Target, a bacterial amylase sequence: TPSASGLTKVATVSAASSLIGEGFMAQCDNPTIEGDGPIGKTLYVVGDFADASWKQKPHRAYRYVGENTYQAVVDEKAGAFRMQYASKDWSPQFTADGLELTPGKTASLKRGGYGQDTAVTLPEAGQYVWSLKFTDSGDPEQIMVSKCPLEHHHHHH

Starting design, a 68-residue minibinder: MEELRRKIEELLERNRDKLSPEERAEVLRDMLEFAKDPSNYRKVMAIVEDPGNNVEALINIKEGYLAQ

Here is the predicted structure of the unmutated complex.
Amino acid sequence: TPSASGLTKVATVSAASSLIGEGFMAQCDNPTIEGDGPIGKTLYVVGDFADASWKQKPHRAYRYVGENTYQAVVDEKAGAFRMQYASKDWSPQFTADGLELTPGKTASLKRGGYGQDTAVTLPEAGQYVWSLKFTDSGDPEQIMVSKCPLEHHHHHH
Amino acid sequence: MEELRRKIEELLERNRDKLSPEERAEVLRDMLEFAKDPSNYRKVMAIVEDPGNNVEALINIKEGYLAQ
Repeated sequence: TPSASGLTKVATVSAASSLIGEGFMAQCDNPTIEGDGPIGKTLYVVGDFADASWKQKPHRAYRYVGENTYQAVVDEKAGAFRMQYASKDWSPQFTADGLELTPGKTASLKRGGYGQDTAVTLPEAGQYVWSLKFTDSGDPEQIMVSKCPLEHHHHHH
Repeated sequence: MEELRRKIEELLERNRDKLSPEERAEVLRDMLEFAKDPSNYRKVMAIVEDPGNNVEALINIKEGYLAQ
């Protein structure tokens, strides 16, 4: 019956909750907001991802989504990666305070990089949202990577 | 490392109007030191392989590294 999918859905939600964060930064369907936000340059998810090889790729460009928050939604392979958050000319550049990011958990963002990579392990392939949050003055505040639900528009018709 | 040096030199030559010969030599030395770390090597290679990149990315990526 269709209910067999329900049992799988319940198990999937339970298992996926560790990779899915909470709140605005975990939402994969936030619309782009016009305007620059607190950061005046395009930032990118850069790293040793096979599709990027440390280059600033258009599909990894952050977009402003309001609330001093930028997001990039990217289809990712499972794996362990080294990464930073940087503009095309590497100014500004940012990394995680503590140099580690765990999917589904908020971490502190710090200004810098300069060879200090964030380590992240994505245990499952799938769509993820990469989120950066800044203060009103453009100082780094928070980051998250969160797996998007398989039906991220589940509550829509 | 020889391939990376050549590519850095090519980028610096394309930008000779922005930096004096002495400044270009300093950037080259700093980049080769930065690139001794394999992860940084890949970053610098990514910069120099992108035909649209300017010398600014080379300067910016290592700016705080040498001050530490």

The site consists mostly of target loops, carrying S53 to K55, K88 to S91, G113 to G115 and D117, with Q84 on a strand. The binder lays K43 and A46 against target W54, I47 and I61 against W90, and F34 against G115. Binder K43, E49 and D50 form salt bridges with target D117, K55 and K88, respectively. All structures here are computed, so every effect on binding is a prediction rather than a measurement.

## Variant 1: R14A

The binder is altered by R14A, and its predicted grip on the target stays about as it was. Neither arginine nor alanine makes steady target contact from this position in helix 1. The starting design remains the running best.

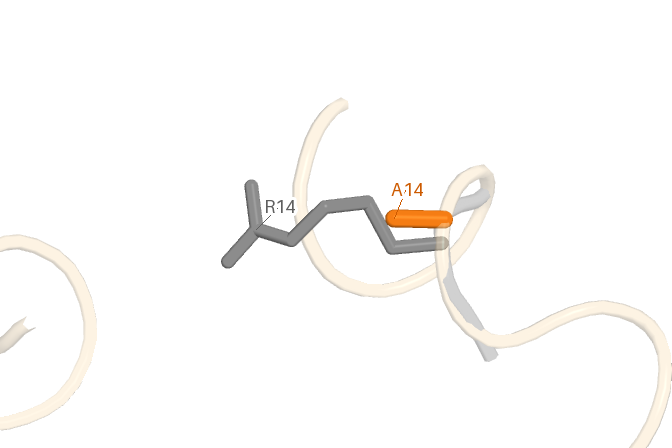
R14A, with no target residue near enough to draw; close-ups show the old side chain in gray, the new in orange and target residues in blue. In every panel, a dashed line is a polar contact in that particular model; the text goes by what most predictions agree on, which may be fewer bonds.

## Variant 2: E56Y

Grafting E56Y onto the running best greatly loosens its predicted grip. Binder E56, in helix 4, only grazes target D89, and with tyrosine there the complex cannot be modeled reliably. The aromatic ring may be too bulky for this spot.

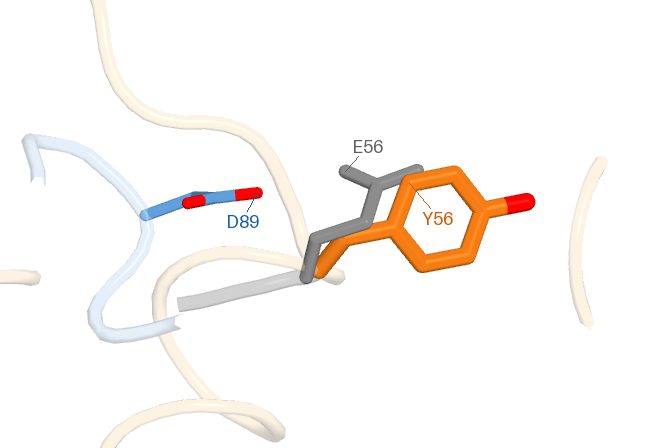
E56Y overlaid on the earlier pose, beside target D89.

## Variant 3: F34L/Y65F

For the binder carrying F34L/Y65F, the computed association is strongly disfavored relative to the running best. In helix 2, F34 rests on target G115, whereas leucine meets Y114. In helix 4, Y65 skims Y114, and phenylalanine packs against it. A flat ring may cover the glycine better than leucine can, but the missing tyrosine hydroxyl could also matter.

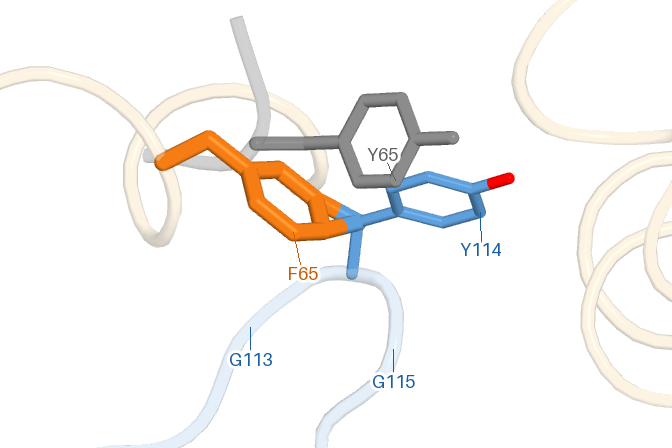
Y65F with target G113, Y114 and G115.

## Variant 4: A46Q/N60F

With A46Q/N60F, the modeled hold of the binder loosens sharply, and no dependable placement emerges. A46, in helix 3, had fitted against target W54. N60, in helix 4, had hydrogen-bonded to the backbone of target D89 and leaned on W90 and S91. Both replacements add bulk, and phenylalanine cannot supply that hydrogen bond, so either could be responsible.

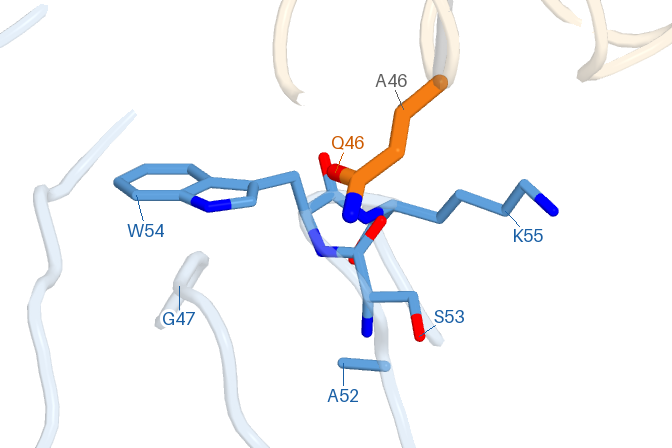
A46Q overlaid on the earlier pose, near target S53, W54 and K55.

## Variant 5: A46R

The binder is altered by A46R, and its predicted grip is greatly weakened, leaving its position uncertain. Alanine's methyl group lets helix 3 lie close to target W54. Since glutamine here also accompanies a large loss, limited room is a likelier explanation than charge alone.

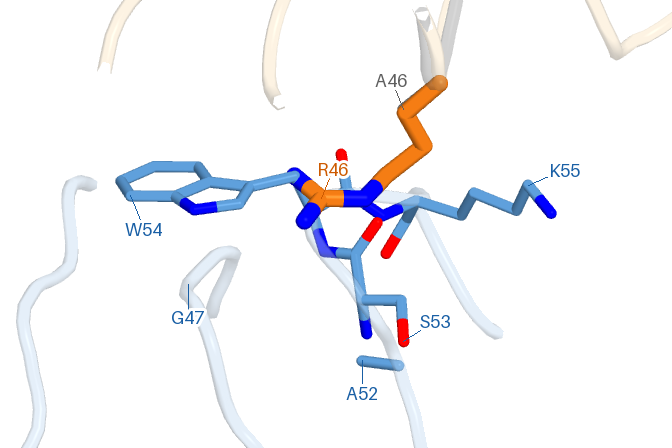
A46R overlaid on the earlier pose, near target S53, W54 and K55.

## Variant 6: G64S

Grafting G64S onto the running best loosens its computed grip. G64, in helix 4, brushes target Y114, while serine contacts and hydrogen-bonds to target Q93. A new hydrogen bond need not pay for itself, and even a small side chain may disturb the close approach that glycine allows.

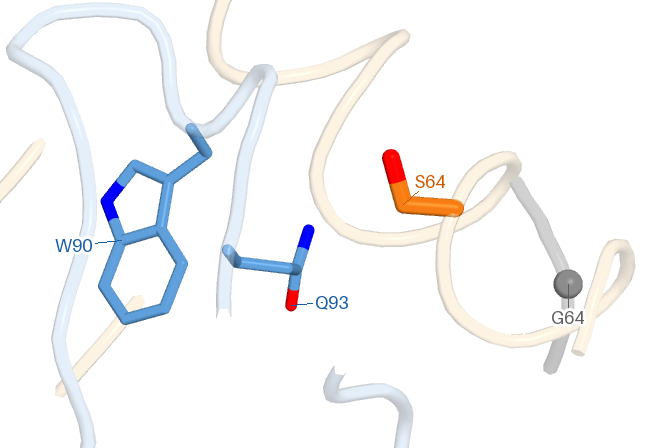
G64S near target W90 and Q93, with the old binder overlaid on the new pose.

## Variant 7: G52E

For the binder carrying G52E, association is predicted to be favored over the running best. Glycine in this binder loop has no steady partner, while glutamate just reaches target K88. Attraction between opposite charges may help, although the contact is marginal. G52E is carried forward.

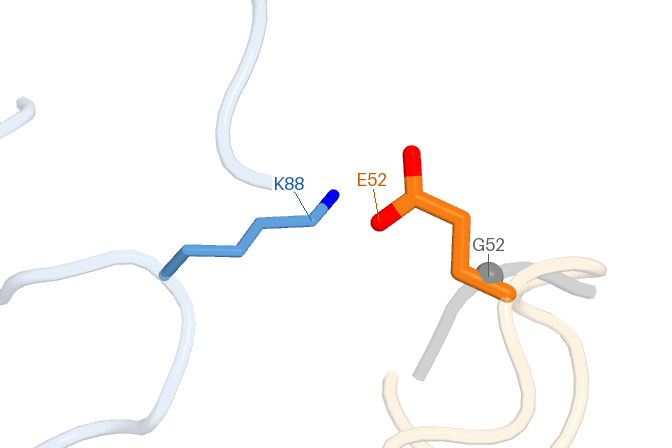
G52E beside target K88.

## Variant 8: N40G

With N40G, the predicted hold loosens. N40, in helix 3, lightly touches target G115, and glycine gives this up. Binder K43 gains contacts with target Q84 and W90, and Y65 with Y114, but F34 leaves G115 and E63 leaves Y114. Glycine may make the helix more flexible and let the interface shift.

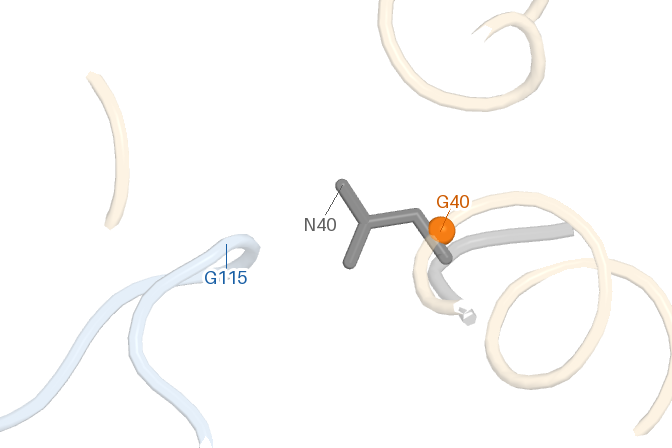
N40G beside target G115.

## Variant 9: D50F

The binder is altered by D50F, and its modeled grip is thereby loosened. The loop aspartate forms a salt bridge with target K88, whereas phenylalanine lies against target K55 and Q56. Binder E52 takes over the bridge, and F34 loses a contact with Y114. The new packing apparently does not compensate for what is lost.

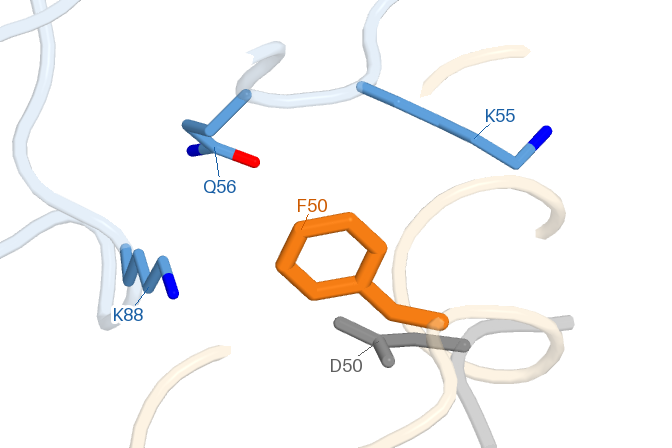
D50F with target K55, Q56 and K88.

## Variant 10: E52A/I61L

Grafting E52A/I61L onto the running best markedly loosens its predicted grip. Alanine loses the light touch on target K88, while leucine, like isoleucine, meets W90 from helix 4. Binder K43 gains W90 and A46 gains K55, but E63 loses Y114. The lost charge, the altered branching or both may be at fault.

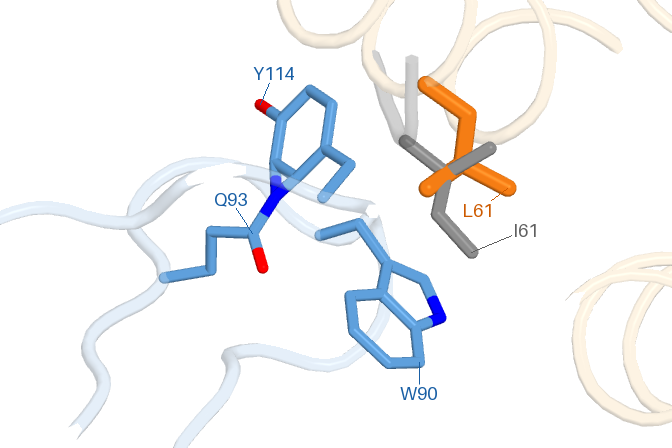
I61L with target W90, Q93 and Y114.

## Variant 11: I47F/N54L

For the binder carrying I47F/N54L, predicted association is heavily disfavored, with no trustworthy arrangement of the complex. I47, in helix 3, had packed against target W90. Binder N54, in a loop, had touched D89 and hydrogen-bonded to the backbone of K88. Phenylalanine may crowd the tryptophan, and leucine cannot make that bond; their effects are not separated.

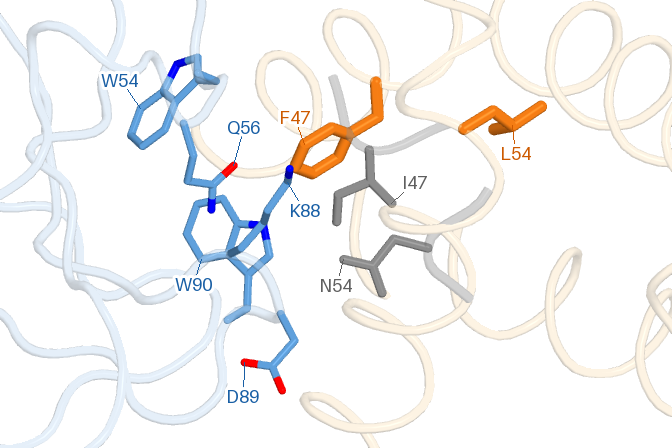
I47F/N54L with target W54, K88, D89 and W90.

## Variant 12: F34N/K43Y

With F34N/K43Y, the computed hold loosens drastically, and the binder finds no clear position. F34 had covered target Y114 and G115. K43, in helix 3, had lain along W54 while pairing with D117. The variant removes both a nonpolar surface and a complementary charge, either of which could explain the result.

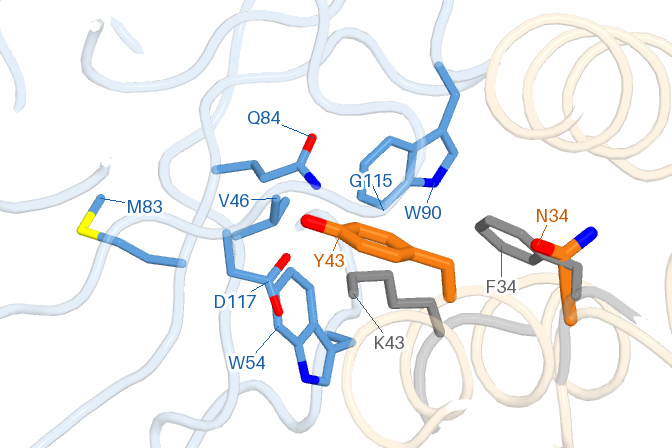
F34N/K43Y overlaid on the earlier pose, near target W54, G115 and D117.

## Variant 13: K43P/A46M

The binder is altered by K43P/A46M, and its predicted grip is severely weakened. Both original residues sit against target W54, and the variant cannot be placed with confidence. Proline removes the charge that pairs with D117 and may distort helix 3, while methionine again enlarges position 46.

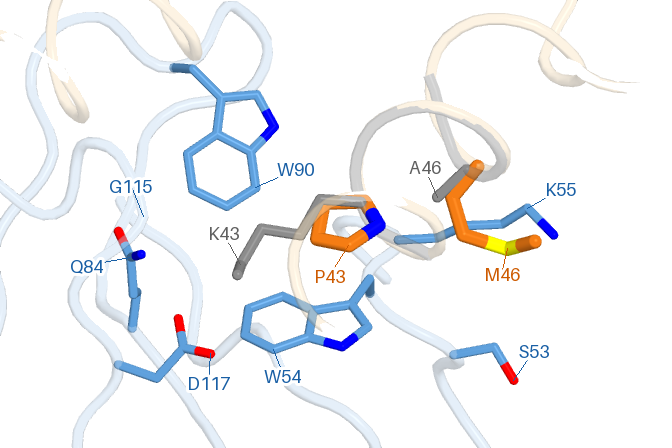
K43P/A46M overlaid on the earlier pose, near target W54, K55 and D117.

## Variant 14: D30N

Grafting D30N onto the running best improves its predicted grip. Neither residue at this helix 2 position makes steady target contact, so the contacts offer no explanation. Removing a negative charge might act on the binder's fold or its overall electrostatics. D30N joins G52E in the running best.

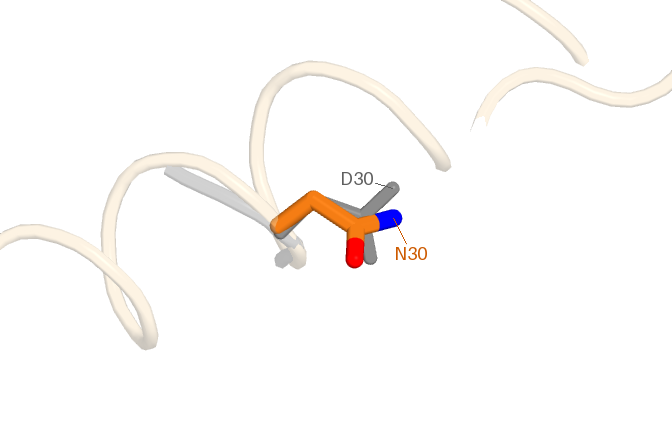
D30N, with no target residue near enough to draw.

## Variant 15: L66A

For the binder carrying L66A, modeled association is disfavored relative to the running best. Position 66, in helix 4, has no lasting target contact before or after. The cause may be indirect, perhaps a loss of packing within the binder.

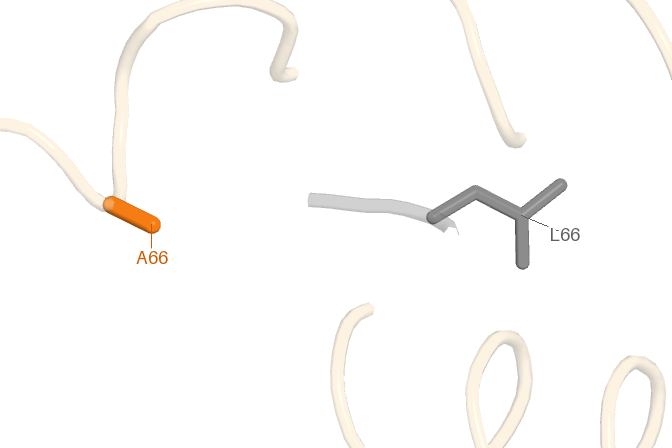
L66A, with the old binder overlaid on the new pose and no target residue near enough to draw.

## Variant 16: D50R/N60D

With D50R/N60D, the predicted hold loosens greatly, and the binding geometry becomes uncertain. Arginine puts a positive charge where D50 had paired with target K88. Aspartate lacks the amide donor with which N60 could bond to the D89 backbone, and brings negative charge near that acidic residue. Either mismatch might suffice.

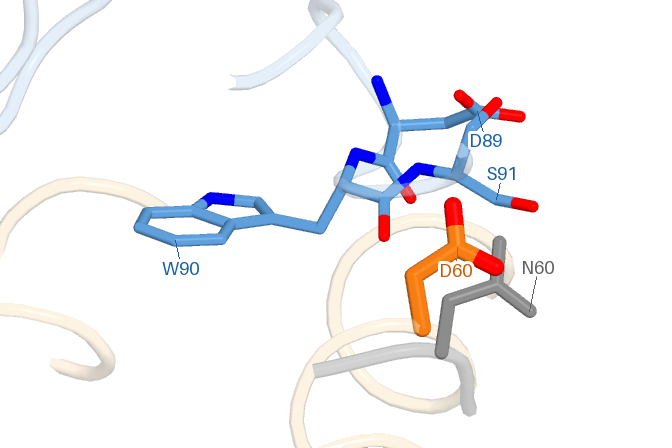
N60D overlaid on the earlier pose, with target D89, W90 and S91.

## Variant 17: E63D

The binder is altered by E63D, and its computed grip is thereby loosened. Both acids contact target Y114 from helix 4, so the contacts alone do not explain the difference. Aspartate is shorter and less suited to helices, which may matter here.

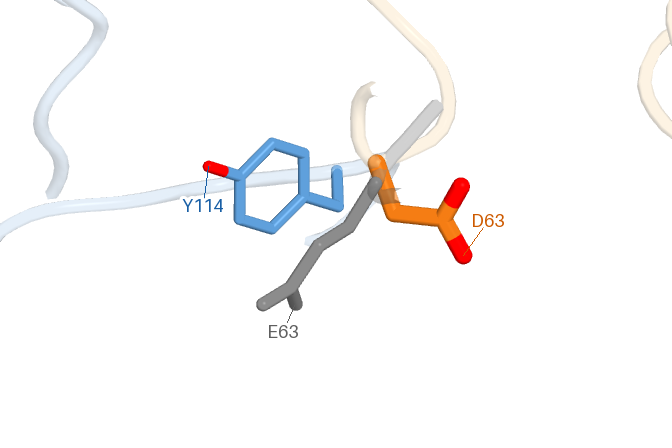
E63D beside target Y114.

## Variant 18: N40G/L66A

Grafting N40G/L66A onto the running best greatly loosens its predicted grip. Position 66 stays clear of the target, and position 40 again loses G115. Binder R42 gains target W54 and K43 gains Q84 and W90, but F34 leaves G115 and E63 leaves Y114, as with N40G alone. Each replacement is unfavorable separately, and their costs appear to accumulate.

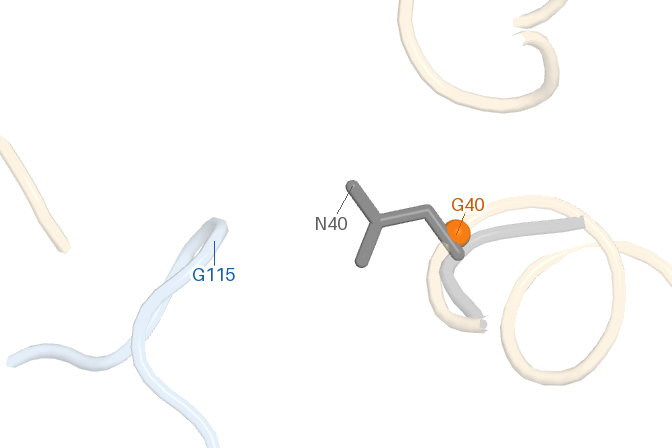
N40G beside target G115.

## Variant 19: E56Q/K62S

For the binder carrying E56Q/K62S, predicted association is favored over the running best. In helix 4, Q56 packs against target D89, which glutamate only grazed, and S62 gives up lysine's faint contact with Y114. Binder K43 gains target W90, I61 gains Y114 and Q68 gains G113. Meanwhile E49 loses its bridge to K55, N54 its packing on D89, and N60 its packing on W90.

Glutamine may relieve repulsion from D89 without the bulk of tyrosine, although neither replacement can be credited alone. Both are carried forward.

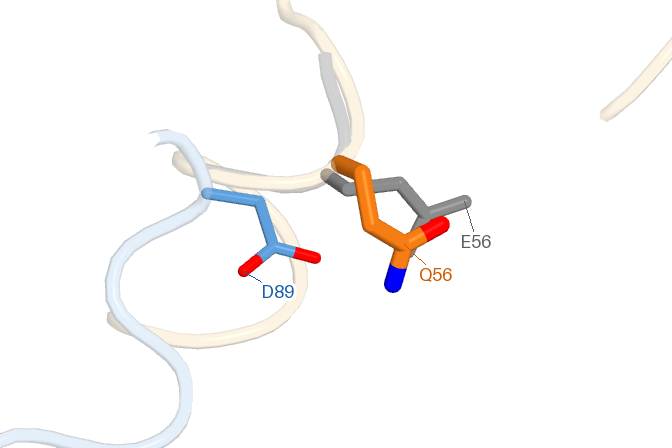
E56Q beside target D89.

## What the target asks of a binder

The best design overall carries D30N/G52E/E56Q/K62S and is predicted to bind far better than the start, with a confidently modeled interface.

Final sequence: MEELRRKIEELLERNRDKLSPEERAEVLRNMLEFAKDPSNYRKVMAIVEDPENNVQALINISEGYLAQ

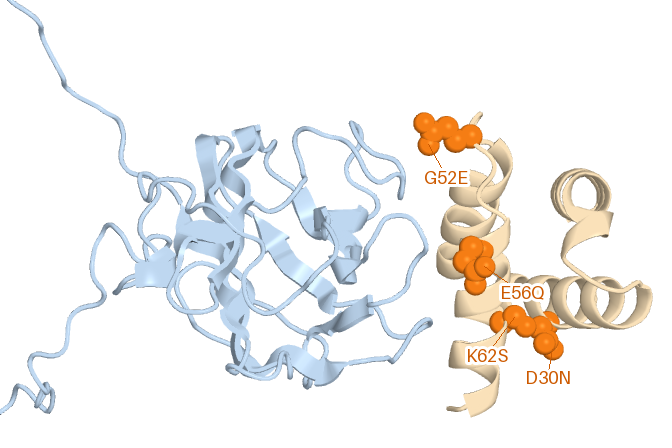
The final complex, with the target in pale blue, the binder in pale orange and side chains that differ from the start as orange spheres.

The predictions favor close nonpolar packing around the target's aromatic residues: a small alanine at binder position 46 against W54, isoleucines at 47 and 61 against W90, and phenylalanine at 34 over Y114 and G115. Around these, they favor complementary polar groups. Binder K43 and S39 engage D117, D50 pairs with K88, and the amides of N54 and N60 bond to the backbones of K88 and D89. Many of these positions are varied only in pairs, and S39 not at all, so their individual importance is inferred.

At the margins, the models prefer glutamate at binder position 52, asparagine at 30 and, as a pair, glutamine at 56 with serine at 62. They disfavor long side chains at 46, tyrosine at 56, serine at 64, loss of the acid at 50, and shortening N40, E63 or L66.